# A nanobody against a glutaredoxin-like domain

The target is a glutaredoxin-like domain from Gammaproteobacteria.

Target sequence: MGAELILYTREGCHLCEQMQRELVILKDWPEFQLRIVDIDEDPALRERFNEKVPVLTLGEDIICCHRLDRHGLAAALRPD

Starting nanobody: QVQLQESGGGLVQAGGSLRLSCAKSGRTKSLGPMGWFRQAPGKEREFVAAILWLAGDTNYADSVKGRFTILRDKGMNTAYLQMNSLEPEDTAVYYCAAAEKIYIRGYYFDFWGQGTQVTVSS

Structure prediction before any mutation:
Amino acid sequence: MGAELILYTREGCHLCEQMQRELVILKDWPEFQLRIVDIDEDPALRERFNEKVPVLTLGEDIICCHRLDRHGLAAALRPD
Amino acid sequence: QVQLQESGGGLVQAGGSLRLSCAKSGRTKSLGPMGWFRQAPGKEREFVAAILWLAGDTNYADSVKGRFTILRDKGMNTAYLQMNSLEPEDTAVYYCAAAEKIYIRGYYFDFWGQGTQVTVSS
Repeated sequence: MGAELILYTREGCHLCEQMQRELVILKDWPEFQLRIVDIDEDPALRERFNEKVPVLTLGEDIICCHRLDRHGLAAALRPD
Repeated sequence: QVQLQESGGGLVQAGGSLRLSCAKSGRTKSLGPMGWFRQAPGKEREFVAAILWLAGDTNYADSVKGRFTILRDKGMNTAYLQMNSLEPEDTAVYYCAAAEKIYIRGYYFDFWGQGTQVTVSS
């Protein structure tokens, strides 16, 4: 059973597409699941993440924005 | 919930082609992957193809590579499976699937269509 990451996106966001591609190739890392969320469907998310997408989170923690932070993600996925 | 509506199955001669369609609808927008599975009589359901909804990247079972193509149309909220060079061994019930999550180590799907029969005759 792995961690659930959320990737916050917006329609037409090329950086969001790129971050998804970089995430799905991490098959040798600790297991995780990735959920994709469109911020424009929720006014609260739009207010929180407007112009920051893509935003990658684990729970309440923002791991990175715009570009994948591999070191930050690896630290977040460590057990305990 | 996500609802999946399949179409395009039928009977076709070996060497022929079919295109399956799967429209998704529902109250929860889903940006997770979509895929196709199939189940032949007496066999377990097997993976055929999947597509990442956001990025558009695809993955295929070895048995169908080069013959089948999965496509998506984000505007129509629809995935397709173009099946070419069909063989009798492709005969199966084909299921559309969708997920809200991407499981990094495999293709696991939460929502399934009812299936559409594809029969390939010699």

Residues are numbered sequentially along each chain, not by an antibody scheme. All structures and binding effects here are computed rather than measured, and may be mistaken.

The starting design sits across a helix and a neighbouring strand. In CDR2, L52, L54, A55 and D57 cover the target's helix from C16 to V24, with D57 forming a salt bridge to R21. In CDR3, I102 pairs its backbone with the target's strand at L34, while I104 and R105 reach the loop before that strand. In CDR1, K29 and L31 lie by the target's I36, D38 and E41. Every edit below is to the binder.

## CDR3 and CDR2 on the strand and helix

Problem: Which binds the target more strongly, K101Y or the starting design?

Solution: Neither; they are predicted to be equivalent. In CDR3, K101 makes a salt bridge with the target's E4 and a hydrogen bond to Q33. Tyrosine hydrogen-bonds to E4 and lies against E4, Q33 and R35, so broader packing may offset the lost charge pair. The starting design stays.

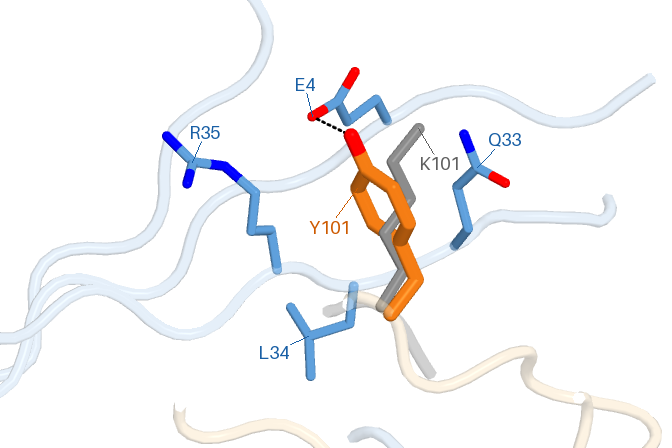
K101Y beside the target's E4, Q33, L34 and R35, with the old side chain gray, the new one orange and target residues blue. These views use one predicted model apiece and draw its polar contacts as dashes; only those that persist from model to model count as bonds in the text.

Problem: Does I102T weaken or strengthen the grip?

Solution: It weakens the predicted grip. Besides its backbone pairing, I102 rests against the target's Q20, V24 and L34. The smaller, more polar threonine may cover this largely nonpolar patch less well, but the variant has no reliable pose to inspect. It is set aside.

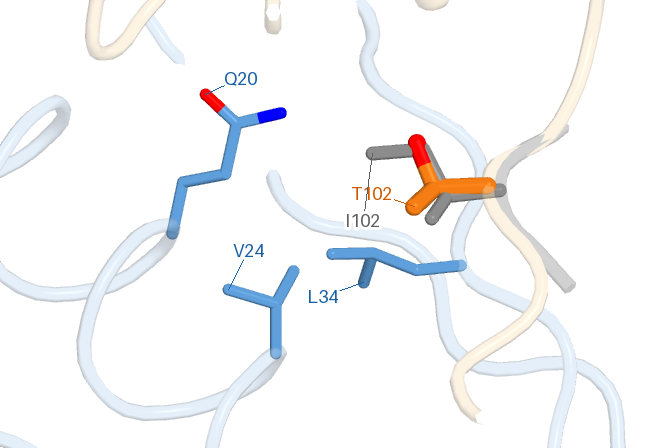
I102T with the target's Q20, V24 and L34.

Problem: Does A55W/E100D hurt or help binding?

Solution: It hurts predicted binding greatly, and no dependable pose emerges. A55 sits close against the helix, its backbone hydrogen-bonded to the target's Q20 and R21, so tryptophan may not fit. E100, in CDR3, only grazes the target's L34, R35 and I36. Neither edit can be blamed separately, and both are dropped.

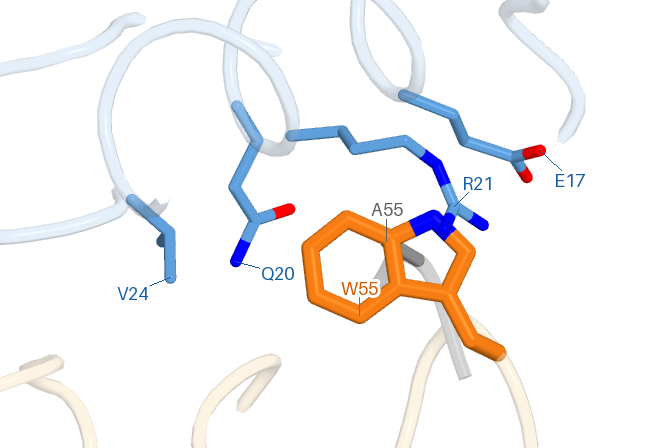
A55W with the target's E17, Q20, R21 and V24.

Problem: With E100L/I102T, would the binder hold on more firmly?

Solution: Yes, more firmly, by prediction. Leucine at 100 skims the strand just as glutamate did. T102 keeps the backbone pairing with the target's L34 but gives up isoleucine's packing. CDR1 also shifts: K29 gains contact with the target's E11 and D38, S30 hydrogen-bonds to D38's backbone, and L31 withdraws from I36 and D38.

Since I102T alone scored worse, E100L makes the difference when threonine is present, perhaps by removing a charge beside the strand or settling the loop. Its own contacts do not explain it. Both edits are carried forward.

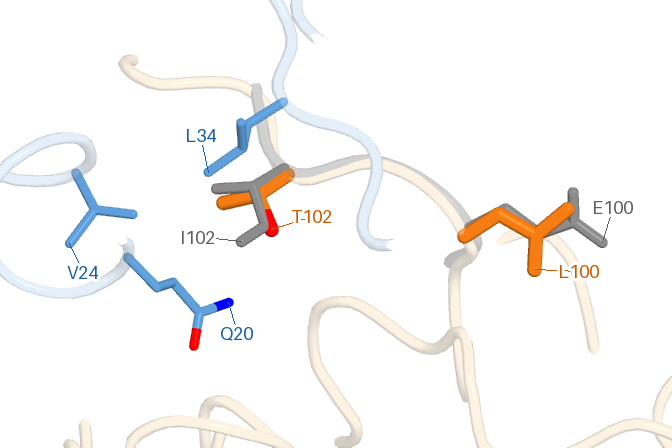
E100L/I102T with the target's Q20, V24 and L34.

## CDR1, CDR2 and the strand's surface

Problem: Does L31Q/L52I hurt binding?

Solution: Yes, it is predicted to hurt badly, leaving no trustworthy pose. L31 now only brushes the target's I36, while L52 lies against Q20 and V24. Isoleucine branches closer to the backbone and might spoil that fit, but the polar glutamine could also be responsible. Neither is kept.

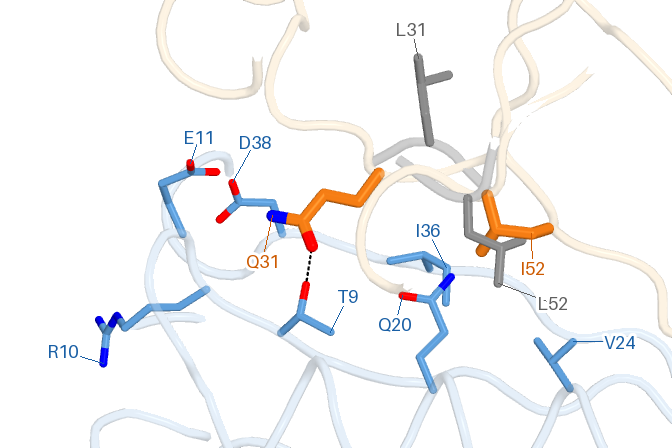
L31Q/L52I with the target's E11, Q20, V24, I36 and D38.

Problem: Which binds more strongly now, K101Y or the best design so far?

Solution: The variant appears stronger in the prediction. Tyrosine again trades lysine's salt bridge and Q33 hydrogen bond for a hydrogen bond to the target's E4 and packing on E4, Q33 and R35. This time the binder's I104 also gains contact with the target's W29 and E31, although CDR1 and CDR2 shed some contacts. The edit's value evidently depends on its new neighbours, L100 and T102. It is carried forward.

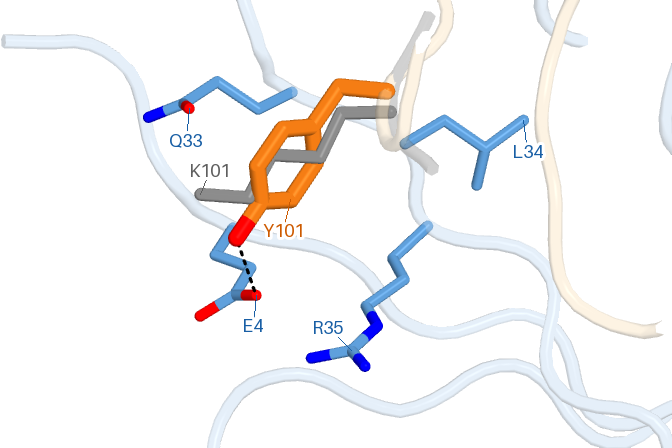
K101Y with the target's E4, Q33, L34 and R35.

Problem: Does L54Q loosen or tighten the grip?

Solution: It loosens the modelled grip. L54 in CDR2 lies between helix and strand, touching the target's C16, E17, Q20 and I36. Glutamine retains only I36, and the binder's I104 loses its contact with W29 and its backbone bond to E31. A polar amide probably suits this site poorly, and leucine stays.

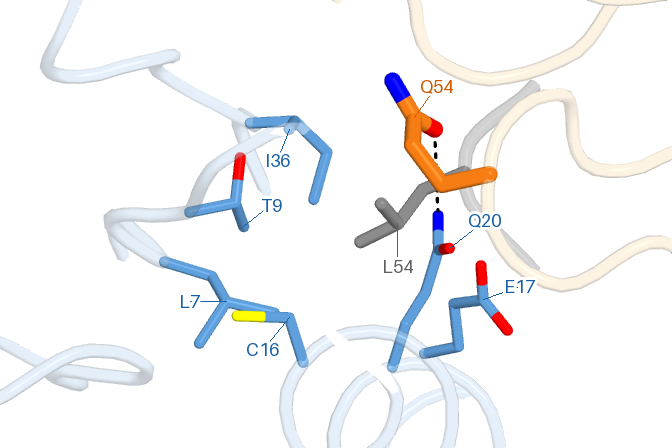
L54Q with the target's C16, E17, Q20 and I36.

Problem: Would Y101N hurt or help?

Solution: It is expected to hurt a great deal. Asparagine hydrogen-bonds to the target's E4 and Q33 and touches R35, but loses the ring's packing on E4 and Q33. CDR1 also rearranges around the target's D38 and E41. Hydrogen bonds alone seem insufficient at this position, and tyrosine stays.

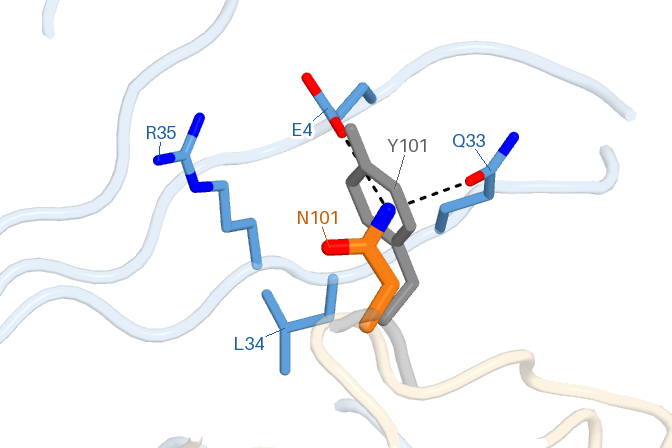
Y101N with the target's E4, Q33, L34 and R35.

Problem: Would L54F give a firmer hold?

Solution: No, the computed hold is far weaker. Phenylalanine keeps all of leucine's partners and adds the target's T9. Meanwhile, in CDR1, L31 returns to the strand, but R27 and K29 lose their bonds to the target's E41. The larger ring may nudge the binder out of position, so touching more need not mean fitting better. The edit is dropped.

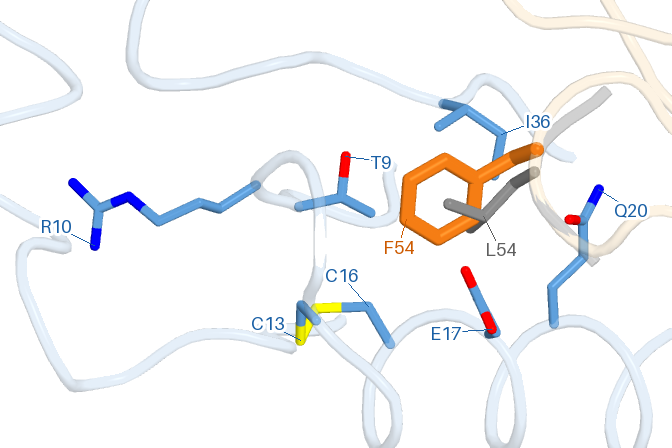
L54F with the target's T9, C16, E17, Q20 and I36.

## CDR3 at the target's loop and strand

Problem: Does R105K hurt binding?

Solution: Yes, severely, according to the prediction. R105 hydrogen-bonds to the backbone of the target's K27 and W29 and forms a salt bridge with E31. Lysine scarcely reaches E31, and the binder's I104 loses contacts too. The charge is unchanged, so arginine's reach and broad hydrogen-bonding head probably matter. Arginine stays.

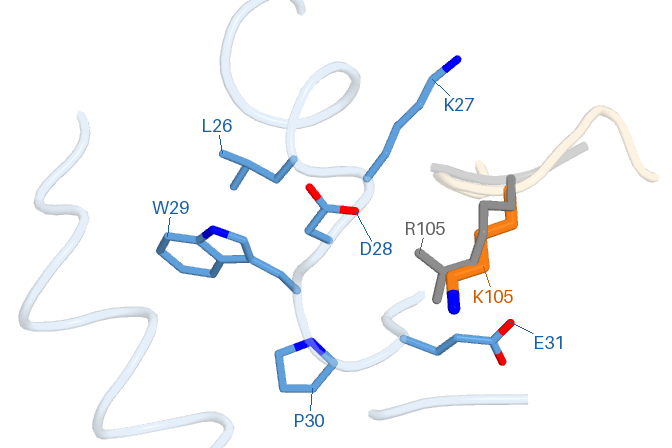
R105K with the target's K27, W29 and E31.

Problem: Which binds more strongly, I104L or the best design so far?

Solution: The variant is predicted to be stronger. Both side chains nestle against the target's V24, W29, E31 and F32, with a backbone hydrogen bond to E31. Leucine touches L26 in place of K27, suggesting that its more distant branch fits this hydrophobic pocket better. The binder's R105 loses its salt bridge to E31, apparently an affordable cost. I104L is carried forward.

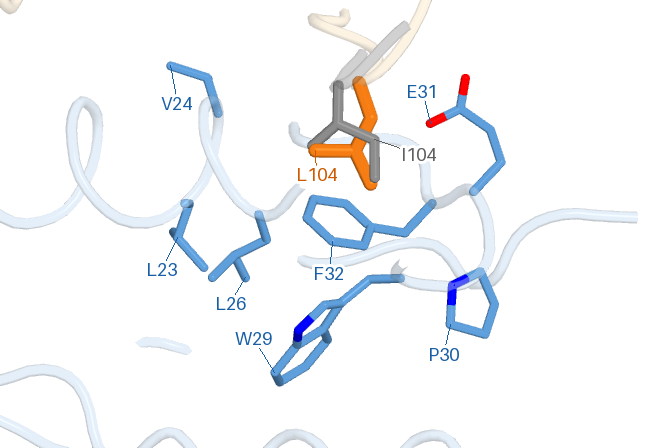
I104L with the target's V24, L26, W29, E31 and F32.

Problem: Does Y101F weaken or strengthen the grip?

Solution: It sharply weakens the predicted grip. Removing the hydroxyl removes the hydrogen bond to the target's E4. The ring still covers E4, Q33 and R35 and adds L34, while the binder's T102 gains a hydrogen bond to the target's Q20. A ring here may need a hydroxyl to sit well beside E4, though the contacts hardly explain so large a loss. Tyrosine stays.

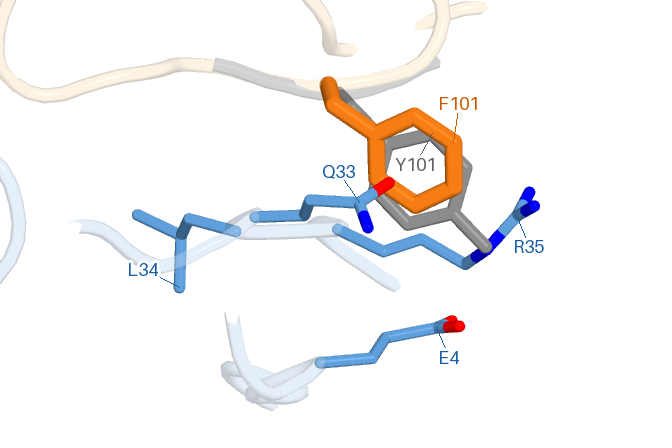
Y101F with the target's E4, Q33, L34 and R35.

Problem: Is R105G a hindrance or a help?

Solution: A major hindrance to predicted binding, with no credible pose. R105 currently hydrogen-bonds to the target's W29 backbone, lies against E31 and bonds to it through its own backbone. Glycine removes the side chain and may make CDR3 floppier. As with lysine, the loop seems to lose an anchor, and the edit is dropped.

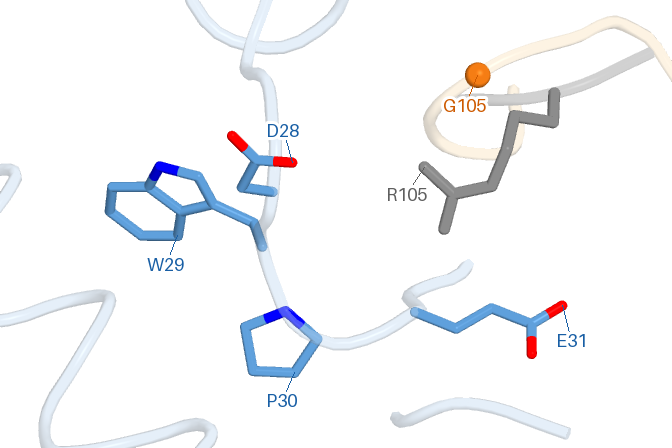
R105G with the target's D28, W29, P30 and E31.

## The helix face and the strand's edge

Problem: Would the binder hold more firmly with A55R?

Solution: No, much less firmly in the model, which cannot place it with confidence. A55 tucks against the target's Q20 and R21 and bonds to both through its backbone. Arginine brings bulk and a positive charge next to R21. Together with the tryptophan-containing variant, this suggests a site with little room. Alanine stays.

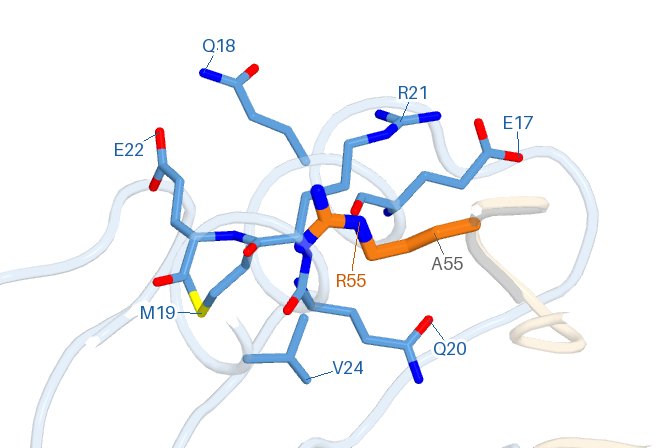
A55R laid onto the earlier design's pose, with the target's E17, Q20, R21 and V24.

Problem: Does Y103L hurt binding?

Solution: Yes, the expected loss is large. Y103 in CDR3 spans the target's E31 and Q33 and hydrogen-bonds to Q33. Leucine only rests on Q33, and the binder's L104 loses its packing on E31, although R105 regains its salt bridge there. The broad ring probably helps seat this stretch of CDR3, and it stays.

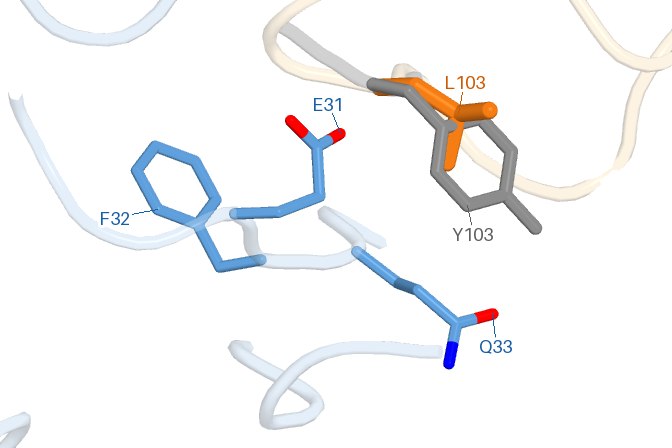
Y103L with the target's E31, F32 and Q33.

Problem: Which binds more strongly, L52G or the best design so far?

Solution: The best design so far, by a wide predicted margin. L52 covers the target's Q20 and V24, and glycine has no side chain to do so. The variant yields no reliable pose, so a gap against the helix or a destabilized CDR2 is only an inference. Leucine stays.

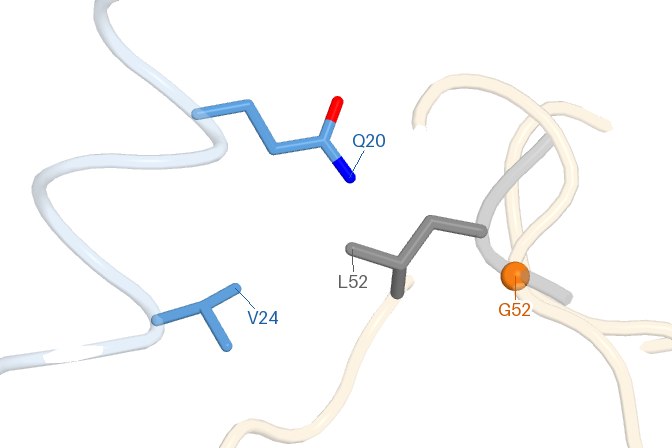
L52G with the target's Q20 and V24.

Problem: Does Y101L loosen or tighten the grip?

Solution: Neither; the predicted grip is essentially unchanged. Leucine lies against the target's E4, Q33 and R35 without tyrosine's hydrogen bond. Elsewhere, the binder's R105 regains its salt bridge to E31, while Y103 loses its bond to Q33 and A55 its packing on R21. The bond to E4 is therefore dispensable with this side chain, and the contacts leave unclear why leucine is tolerated when phenylalanine is not. Tyrosine is retained.

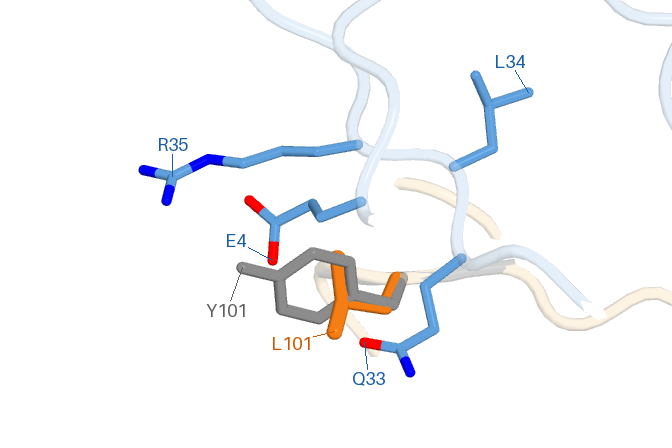
Y101L with the target's E4, Q33, L34 and R35.

## What this target wants

The best design overall carries E100L/K101Y/I102T/I104L. It is predicted to bind far better than the start, with a confidently modelled interface.

Final nanobody: QVQLQESGGGLVQAGGSLRLSCAKSGRTKSLGPMGWFRQAPGKEREFVAAILWLAGDTNYADSVKGRFTILRDKGMNTAYLQMNSLEPEDTAVYYCAAALYTYLRGYYFDFWGQGTQVTVSS

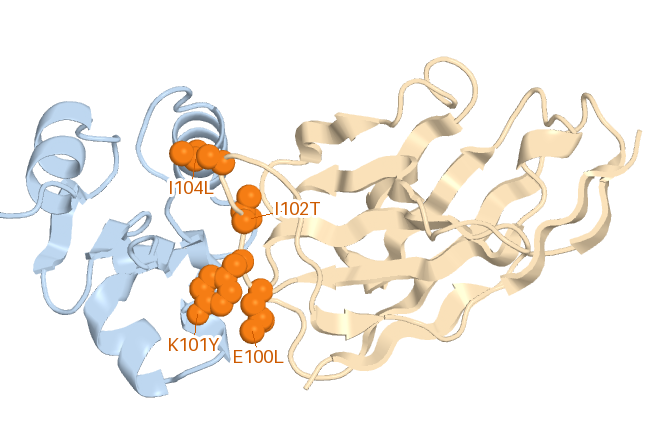
The final complex, with the target pale blue, the binder pale orange and the side chains that differ from the start as orange spheres.

On the helix, the predictions favor leucines at binder positions 52 and 54 and a small alanine at 55. They disfavor glycine at 52, glutamine or phenylalanine at 54, and arginine at 55. The binder's D57 and framework K74 add salt bridges to the target's R21 and E17, while K29 and S30 hold the region around D38, though none of these is tested by an edit.

Along the strand, the predictions favor backbone pairing of binder position 102 with the target's L34, and threonine there only in company with L100. Position 101 does best with tyrosine or leucine lying across the target's E4, Q33 and R35, and poorly with asparagine or phenylalanine. Position 103 prefers tyrosine to leucine.

At the target's loop, the predictions favor L104 in the pocket lined by V24, L26, W29 and F32, with R105 beside it hydrogen-bonding to the backbone. Avoid lysine or glycine at 105. Throughout, the favored side chains seem to be those whose shape fits, and a matching charge or an added contact is not enough.